# Designing a minibinder against RsfS

The target was the ribosomal silencing factor RsfS from Lentisphaerota.

Target sequence: MSVKKEETKKALQKLNPQELASLCAEIAEDRKAENIIQLRMTELSSLADYFVLCTGNSEPHIRAISERIARDVRERTGKHARSVEGTPESKWMVIDLGDVIVHILSPEMRELYQIESLWGDAPKVDAVKKLKKASSRKKKSETAG

Starting binder sequence: EELYAFFSELRIDEAADRLEKAIRDSDGPRARRIRRFVKRVYERMDDPEFEENQPALRRVLYLLYQAVRR

Predicted complex (target, then binder):
């Protein structure tokens, strides 16, 4: 009776929507996605709580990002994607995790459609300060200088 | 349900047209942003690289359509 897996510490975590969005962004950063941002869906739609957008620079890169997000989210939380739209060849994939919807776009698709502009030019509070887009930010001047 | 099944059979231009019509009488920042997005979709359709069957774009158009109907 190996156990009690019912008493073991579930390896799975229950994440609220913000935590799930942050996990997706961390996974994307680990796979070297660029321009990662989170957008809160607050009053735009009741269908989800967050979008996470990121950029992959080639079809294999987009595939790697999408596969890793789907796998790691499942392994860490037990949550399965409700759908995956698009393919690496379409240069724009959508992973629907319910409360969080992840978009992986090539640079060209991101520039052409600018889907983040649907949240307006409002302060970046809904566009969330680029969570890890600035891996090259070098904390400019955070240390005075 | 039947609305999504209907949307999934539309070409991208048909889906964009449905969304534009749904917001034709709406005013405000959300409608303006959606109209700007729809205009971008129409401008892309003349591009030789335009992918007529772009599932992700159709999904976005559907999400917007549902949002404006509420």

All complexes were modeled, so structures and binding outcomes alike are predictions, not measurements.

## Step 1: P55S and A67V

P55S and A67V, in binder helix 4, had a neutral predicted influence on binding. Both original residues only grazed the target. S55 met target E85 and hydrogen-bonded to the G86 backbone, while V67 rested against target L44 and S45. These gains came with lost contacts in binder helix 3, and the starting design remained the template.

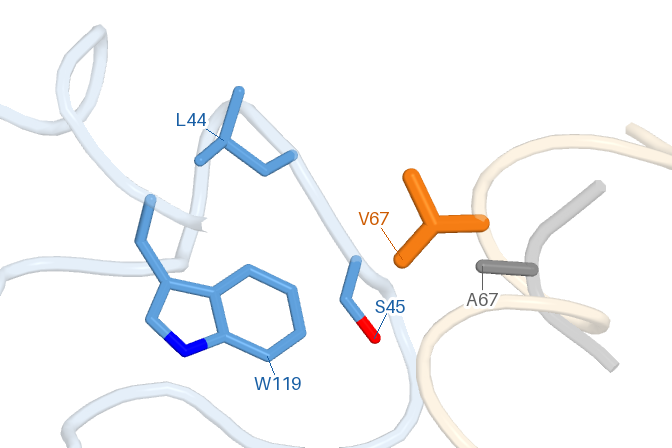
A67V near target L44, S45 and W119, with the old side chain gray, the new one orange and target residues blue. Only one of the repeated predictions is pictured each time, with dashes for its possible hydrogen bonds; the discussion ignores those that don't recur across predictions.

## Step 2: V60E and Q66E

With V60E and Q66E, the binder likely ranked far above the template. V60 had touched only target W92. E60 kept that contact, reached target I115 and hydrogen-bonded to H103 and W119, whose ring NH groups can donate to a carboxylate. Binder position 66 lay against target L47 before and after. The new bonds were the likelier source of the gain, though neither mutation was tested alone. This design became the template.

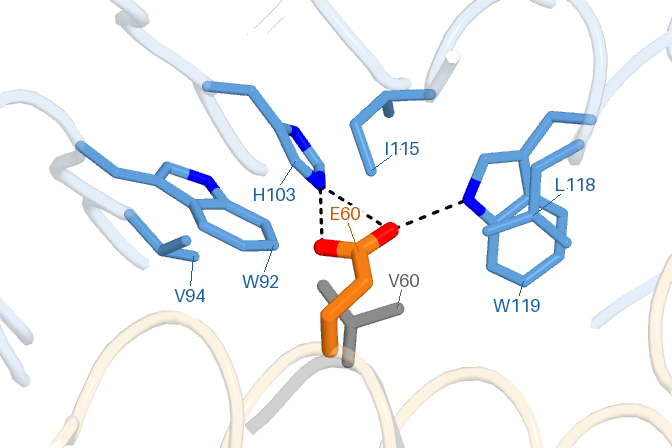
V60E among target W92, H103, I115 and W119.

## Step 3: R40Q and A67E

R40Q and A67E appeared highly detrimental to predicted binding. In binder helix 3, R40 had touched target L112 and Y113 and hydrogen-bonded to the L112 backbone, which the shorter glutamine scarcely reached. Binder position 67 traded nonpolar contact with target W119 for a hydrogen bond to S45, apparently too little compensation. Neither mutation was kept.

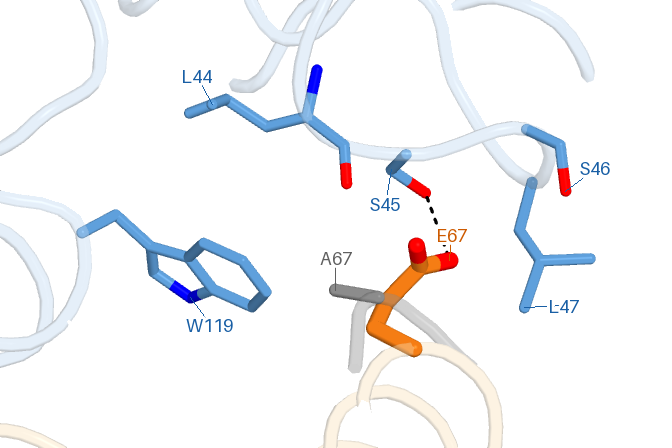
A67E near target L44, S45 and W119.

## Step 4: A56I and E60R

Under A56I and E60R, the modeled interface became much weaker, and the binder could not be placed reliably. Isoleucine added branched bulk where A56 had sat against target W92. Arginine could not accept the hydrogen bonds that E60 took from target H103 and W119. Either might have disrupted the fit, and the template stood.

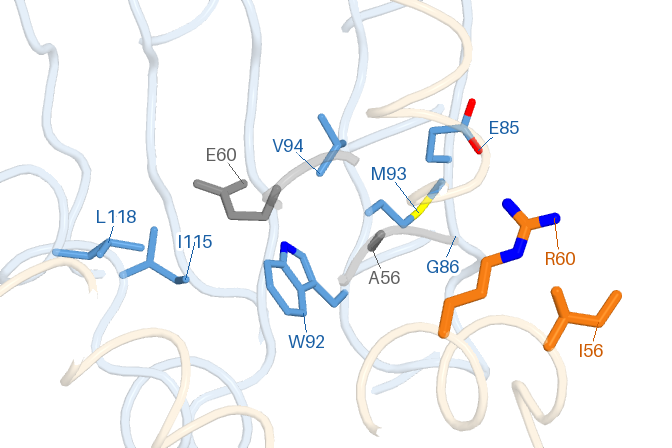
E60R and A56I laid onto the template's pose, near target W92, V94 and I115.

## Step 5: R44Y and E60N

Under R44Y and E60N, predicted affinity fell sharply. Binder Y44 touched target L112 as the arginine had. N60, shorter and uncharged, kept target W92 but lost I115 and the bonds to H103 and W119, suggesting that polarity alone was not enough. The pair was dropped.

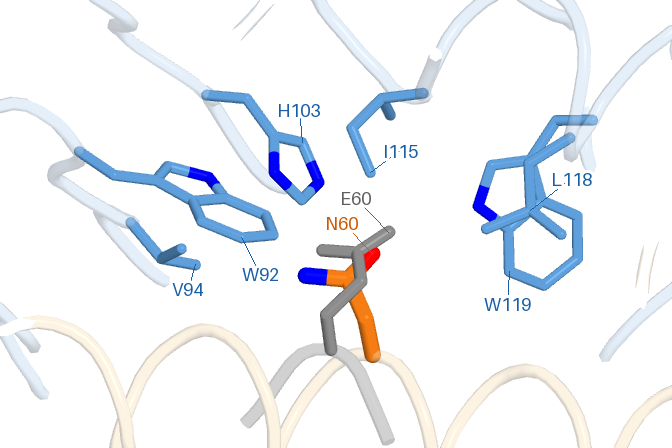
E60N near target W92, H103 and W119.

## Step 6: R33K and E66R

R33K and E66R strongly disfavored binding in the model. R33, in binder helix 3, had lain along target L118 and G120; lysine gave up both for a hydrogen bond to the S117 backbone. Binder R66 still touched target L47, so the contacts revealed no cost of its charge reversal. The template was unchanged.

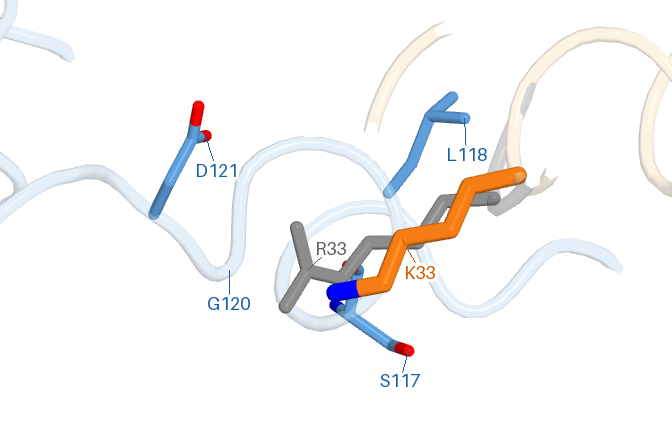
R33K beside target S117, L118 and G120.

## Step 7: R33Y and L57N

With R33Y and L57N, the binder likely ranked far below the template, and its position on the target was uncertain. Binder L57 had offered a hydrophobic surface to target W92 and Y113, which a small amide would mimic poorly. Tyrosine put a rigid ring where the flexible R33 had followed target L118 and G120. Both were discarded.

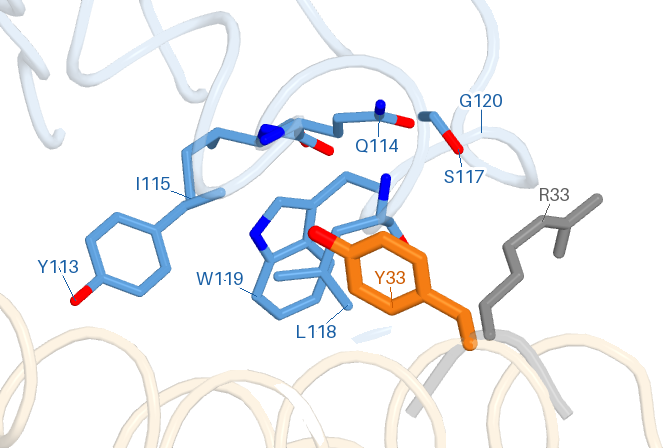
R33Y laid onto the template's pose, near target S117, L118 and G120.

## Step 8: V41I and E60D

V41I and E60D appeared very harmful to predicted binding. Binder position 41, in helix 3, only brushed target Y113 with either residue. D60 retained the charge and the bond to target W119 but lost H103, W92 and I115. Being one methylene shorter, aspartate probably could not span the site. The template stayed.

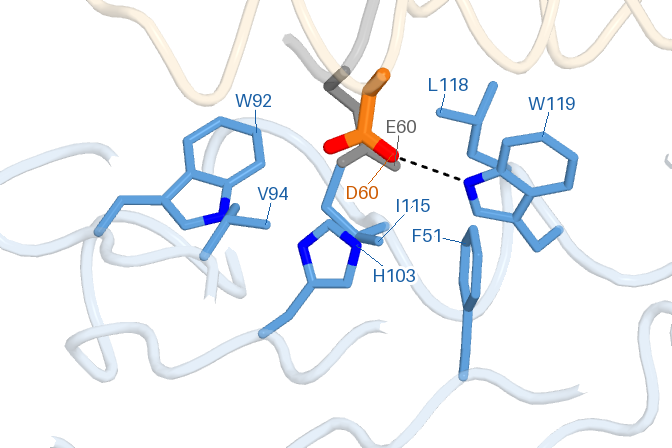
D60, from the E60D mutation, near target W92, H103 and W119.

## Step 9: R59L and E66P

Under R59L and E66P, the computed interface weakened greatly. R59, in binder helix 4, had touched E85 and V94 on the target's strands and formed a salt bridge with D96; leucine kept only V94. Binder P66 still met target L47, but proline lacks a backbone NH and may have distorted the helix, consistent with binder R70 losing its hold on target E43 and L44. Neither was retained.

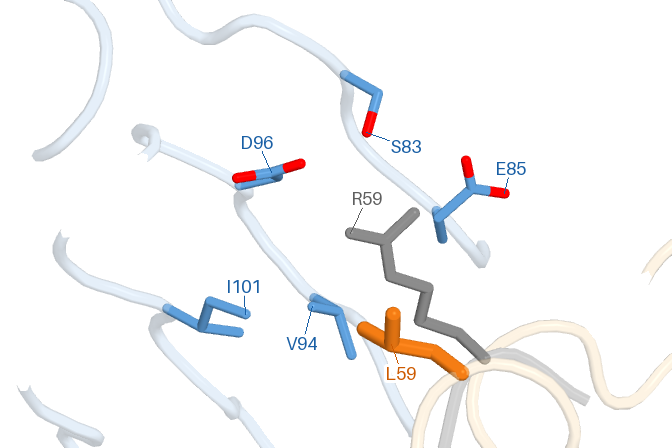
R59L facing target E85, V94 and D96.

## Step 10: P55R and E60K

Under P55R and E60K, expected affinity dropped steeply, and no dependable binding mode emerged. Binder P55 had rested against target E85, so arginine offered a complementary charge there. Lysine at binder position 60, however, placed a donor where target H103 and W119 apparently called for an acceptor. The template was kept.

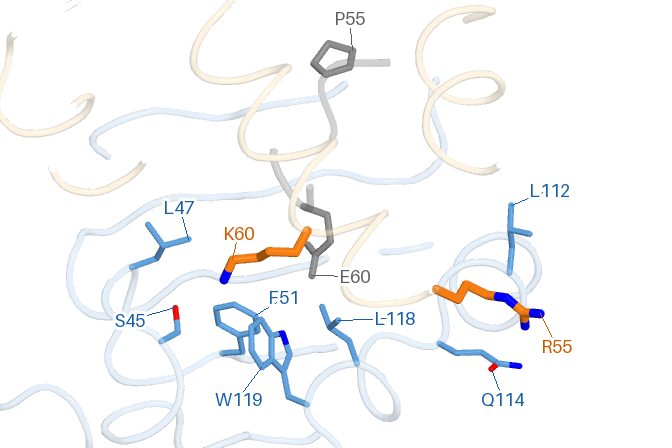
E60K and P55R with target residues including F51, L118 and W119.

## Step 11: F37L and A56L

F37L and A56L weighed heavily against predicted binding. F37, in binder helix 3, had spanned target Y113 and L118, whereas leucine reached only L118. Binder L56 spread beyond target W92 to E85, G86, M93 and V94, but binder R33, R40 and P55 lost contacts. The added bulk may have shifted the binder, and the pair was set aside.

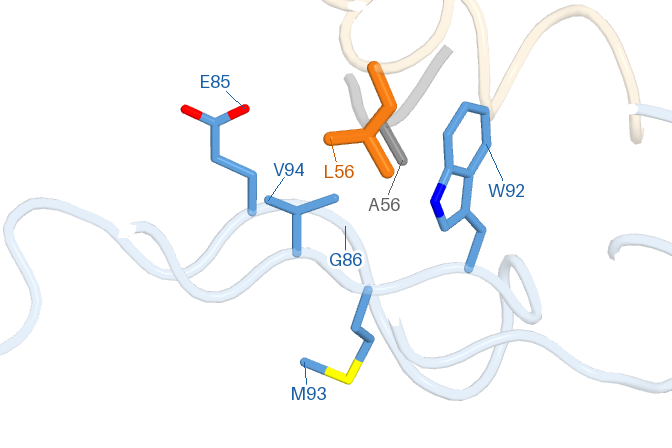
A56L against target E85, W92 and V94.

## Step 12: R33Y and L64Y

With R33Y and L64Y, the binder likely fell far behind the template, with no trustworthy placement on the target. Binder R33 and L64, from helices 3 and 4, had both touched target L118, and L64 also met W119. Two aromatic rings may have crowded this shared patch. The template remained.

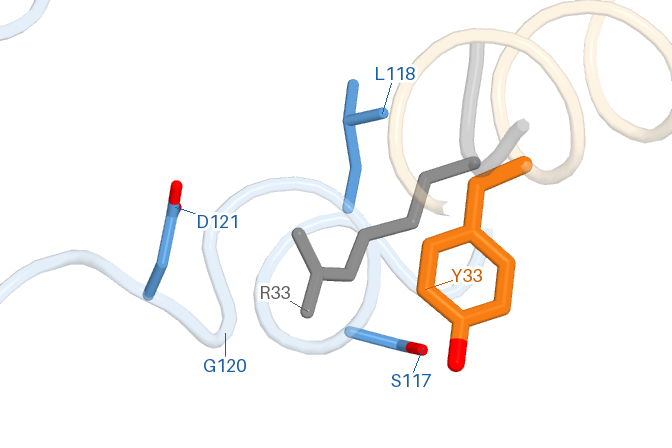
R33Y near target S117, L118 and G120.

## Step 13: R40K and L63K

R40K and L63K appeared severely detrimental to modeled binding. Binder K40 kept the bond to the target L112 backbone but lost the packing against L112 and Y113. L63, in binder helix 4, had nestled among target L47, F51, I101 and W119. Lysine lost the last two and hydrogen-bonded to H103, probably a poor return for bringing charge into a hydrophobic pocket. Both were dropped.

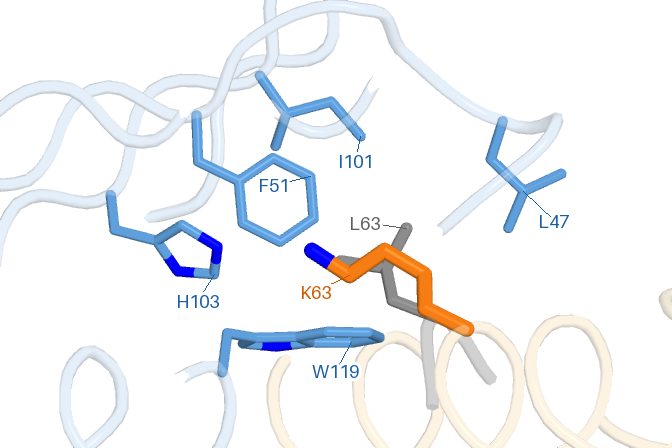
L63K among target L47, F51 and H103.

## Step 14: R44L and L63R

Under R44L and L63R, the predicted interface became far weaker. The new leucine at binder position 44 kept target L112 and added Y113. Binder R63 formed a salt bridge with target D96 and retained L47, F51 and I101, but lost W119. As with lysine, a new polar bond seemed not to offset charge in this pocket. The template held.

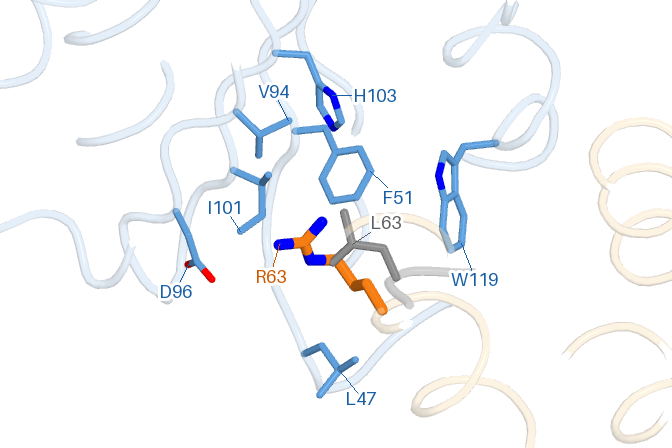
L63R near target F51, D96, I101 and W119.

## Step 15: A56L and L64Y

Under A56L and L64Y, computed affinity went down markedly. Binder L56 added target E85 and V94 to W92, while binder Y64 kept target L118 and W119 and hydrogen-bonded to the L118 backbone. Yet binder P55 and R59 lost target E85, and binder L63 lost I101. The larger side chains may have displaced helix 4, and neither was kept.

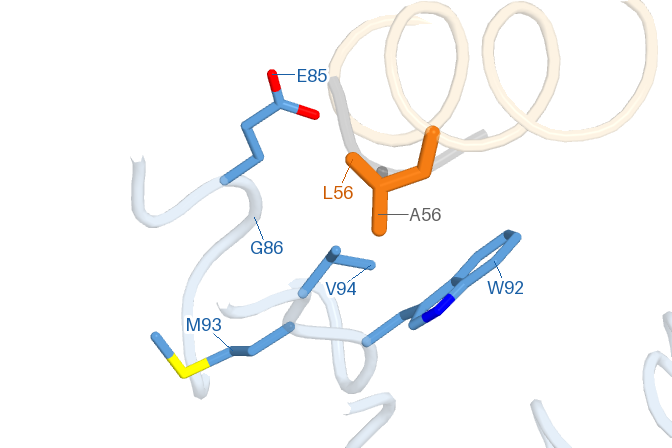
A56L beside target E85, W92 and V94.

## Step 16: L57R and R70K

L57R and R70K greatly disfavored predicted binding. Binder R57 still touched target W92 and Y113, but brought charge to a previously nonpolar contact. At the binder's C-terminus, R70 had bonded to the target E43 backbone and lain against L44 and S45, a loop that lysine only skimmed. New bonds from binder E66 to target S45 and S46 did not rescue the design, and the template stayed.

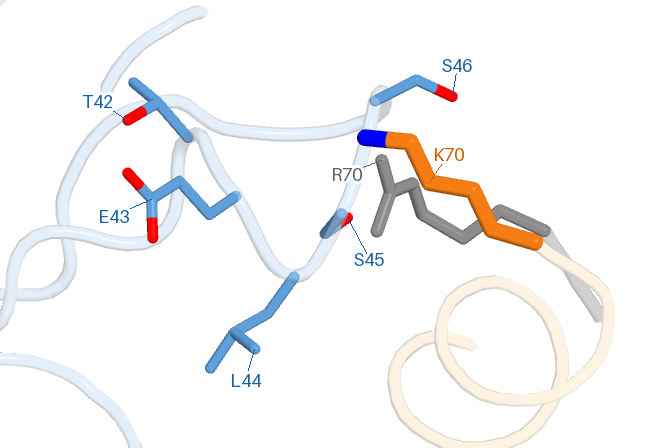
R70K near target E43, L44 and S45.

## Step 17: L64I and R70Q

With L64I and R70Q, the binder likely ranked above the template. Binder I64 touched target L118 and W119 as leucine had, while Q70 lost the bond to the target E43 backbone and only grazed L44 and S45. The contacts did not explain the gain. They did suggest that the R70 bond was dispensable, making L57R the likelier culprit in step 16. This design became the template.

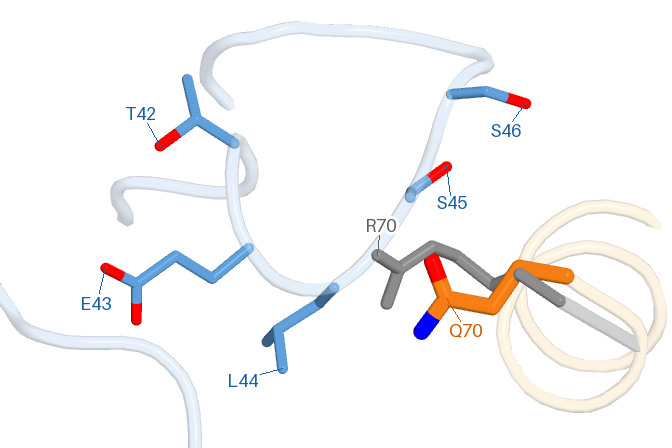
R70Q near target E43, L44 and S45.

## Step 18: I34F and L57W

I34F and L57W appeared highly unfavorable for predicted binding, leaving the binder's placement unresolved. I34, in binder helix 3, had hardly reached target L118, so phenylalanine may have disturbed the binder's own packing. Tryptophan may have been too large for the space binder L57 filled by target W92 and Y113. Neither was carried forward.

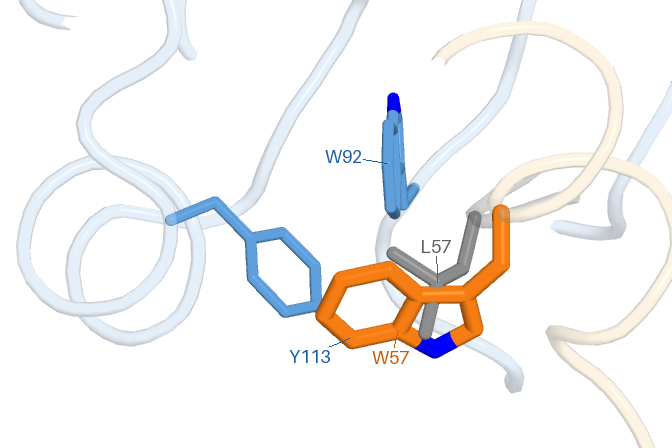
L57W beside target W92 and Y113.

## The final design

The best design came from step 17 and carried V60E, L64I, Q66E and R70Q. It ranked far above the start in predicted binding, with a confidently modeled interface.

Final binder sequence: EELYAFFSELRIDEAADRLEKAIRDSDGPRARRIRRFVKRVYERMDDPEFEENQPALRRELYLIYEAVRQ

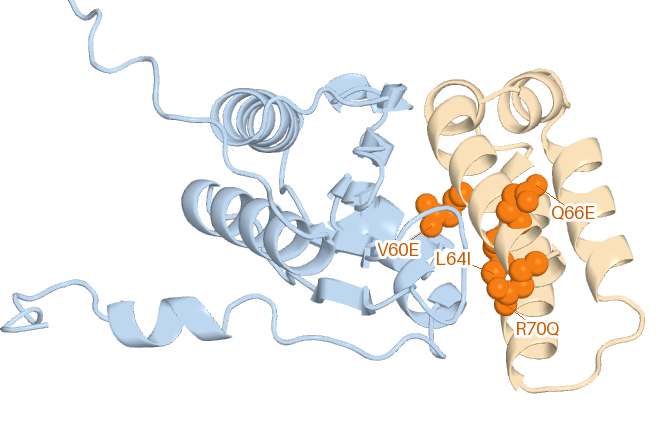
The final complex, with the target pale blue, the binder pale orange and side chains differing from the start as orange spheres.

## What RsfS wants from a binder

Mutations came in pairs, so preferences at single positions are inferences. The predictions most consistently favored glutamate at binder position 60, with the reach and charge to bond to target H103 and W119 while touching W92 and I115. Every design with a shorter or positive residue there ranked far lower.

Around it, the predictions favored compact nonpolar residues on binder helix 4: alanine at 56 against target W92, leucine at 57 against W92 and Y113, leucine at 63 in the pocket of L47, F51, I101 and W119, and isoleucine or leucine at 64 against L118 and W119. Binder R59 supplied a charge partner for target D96, and the favored designs had E66 beside target L47. On helix 3, they retained F37 against target Y113 and L118, and long arginines at 30, 33, 40 and 44 along the target stretch from L112 to D121. Binder position 70 did not need arginine.

The predictions argued against extra bulk at binder positions 56, 57 and 64, polar or charged residues at 57 and 63, and proline at 66. Added contacts were no guarantee of better predicted binding, especially when existing ones were lost.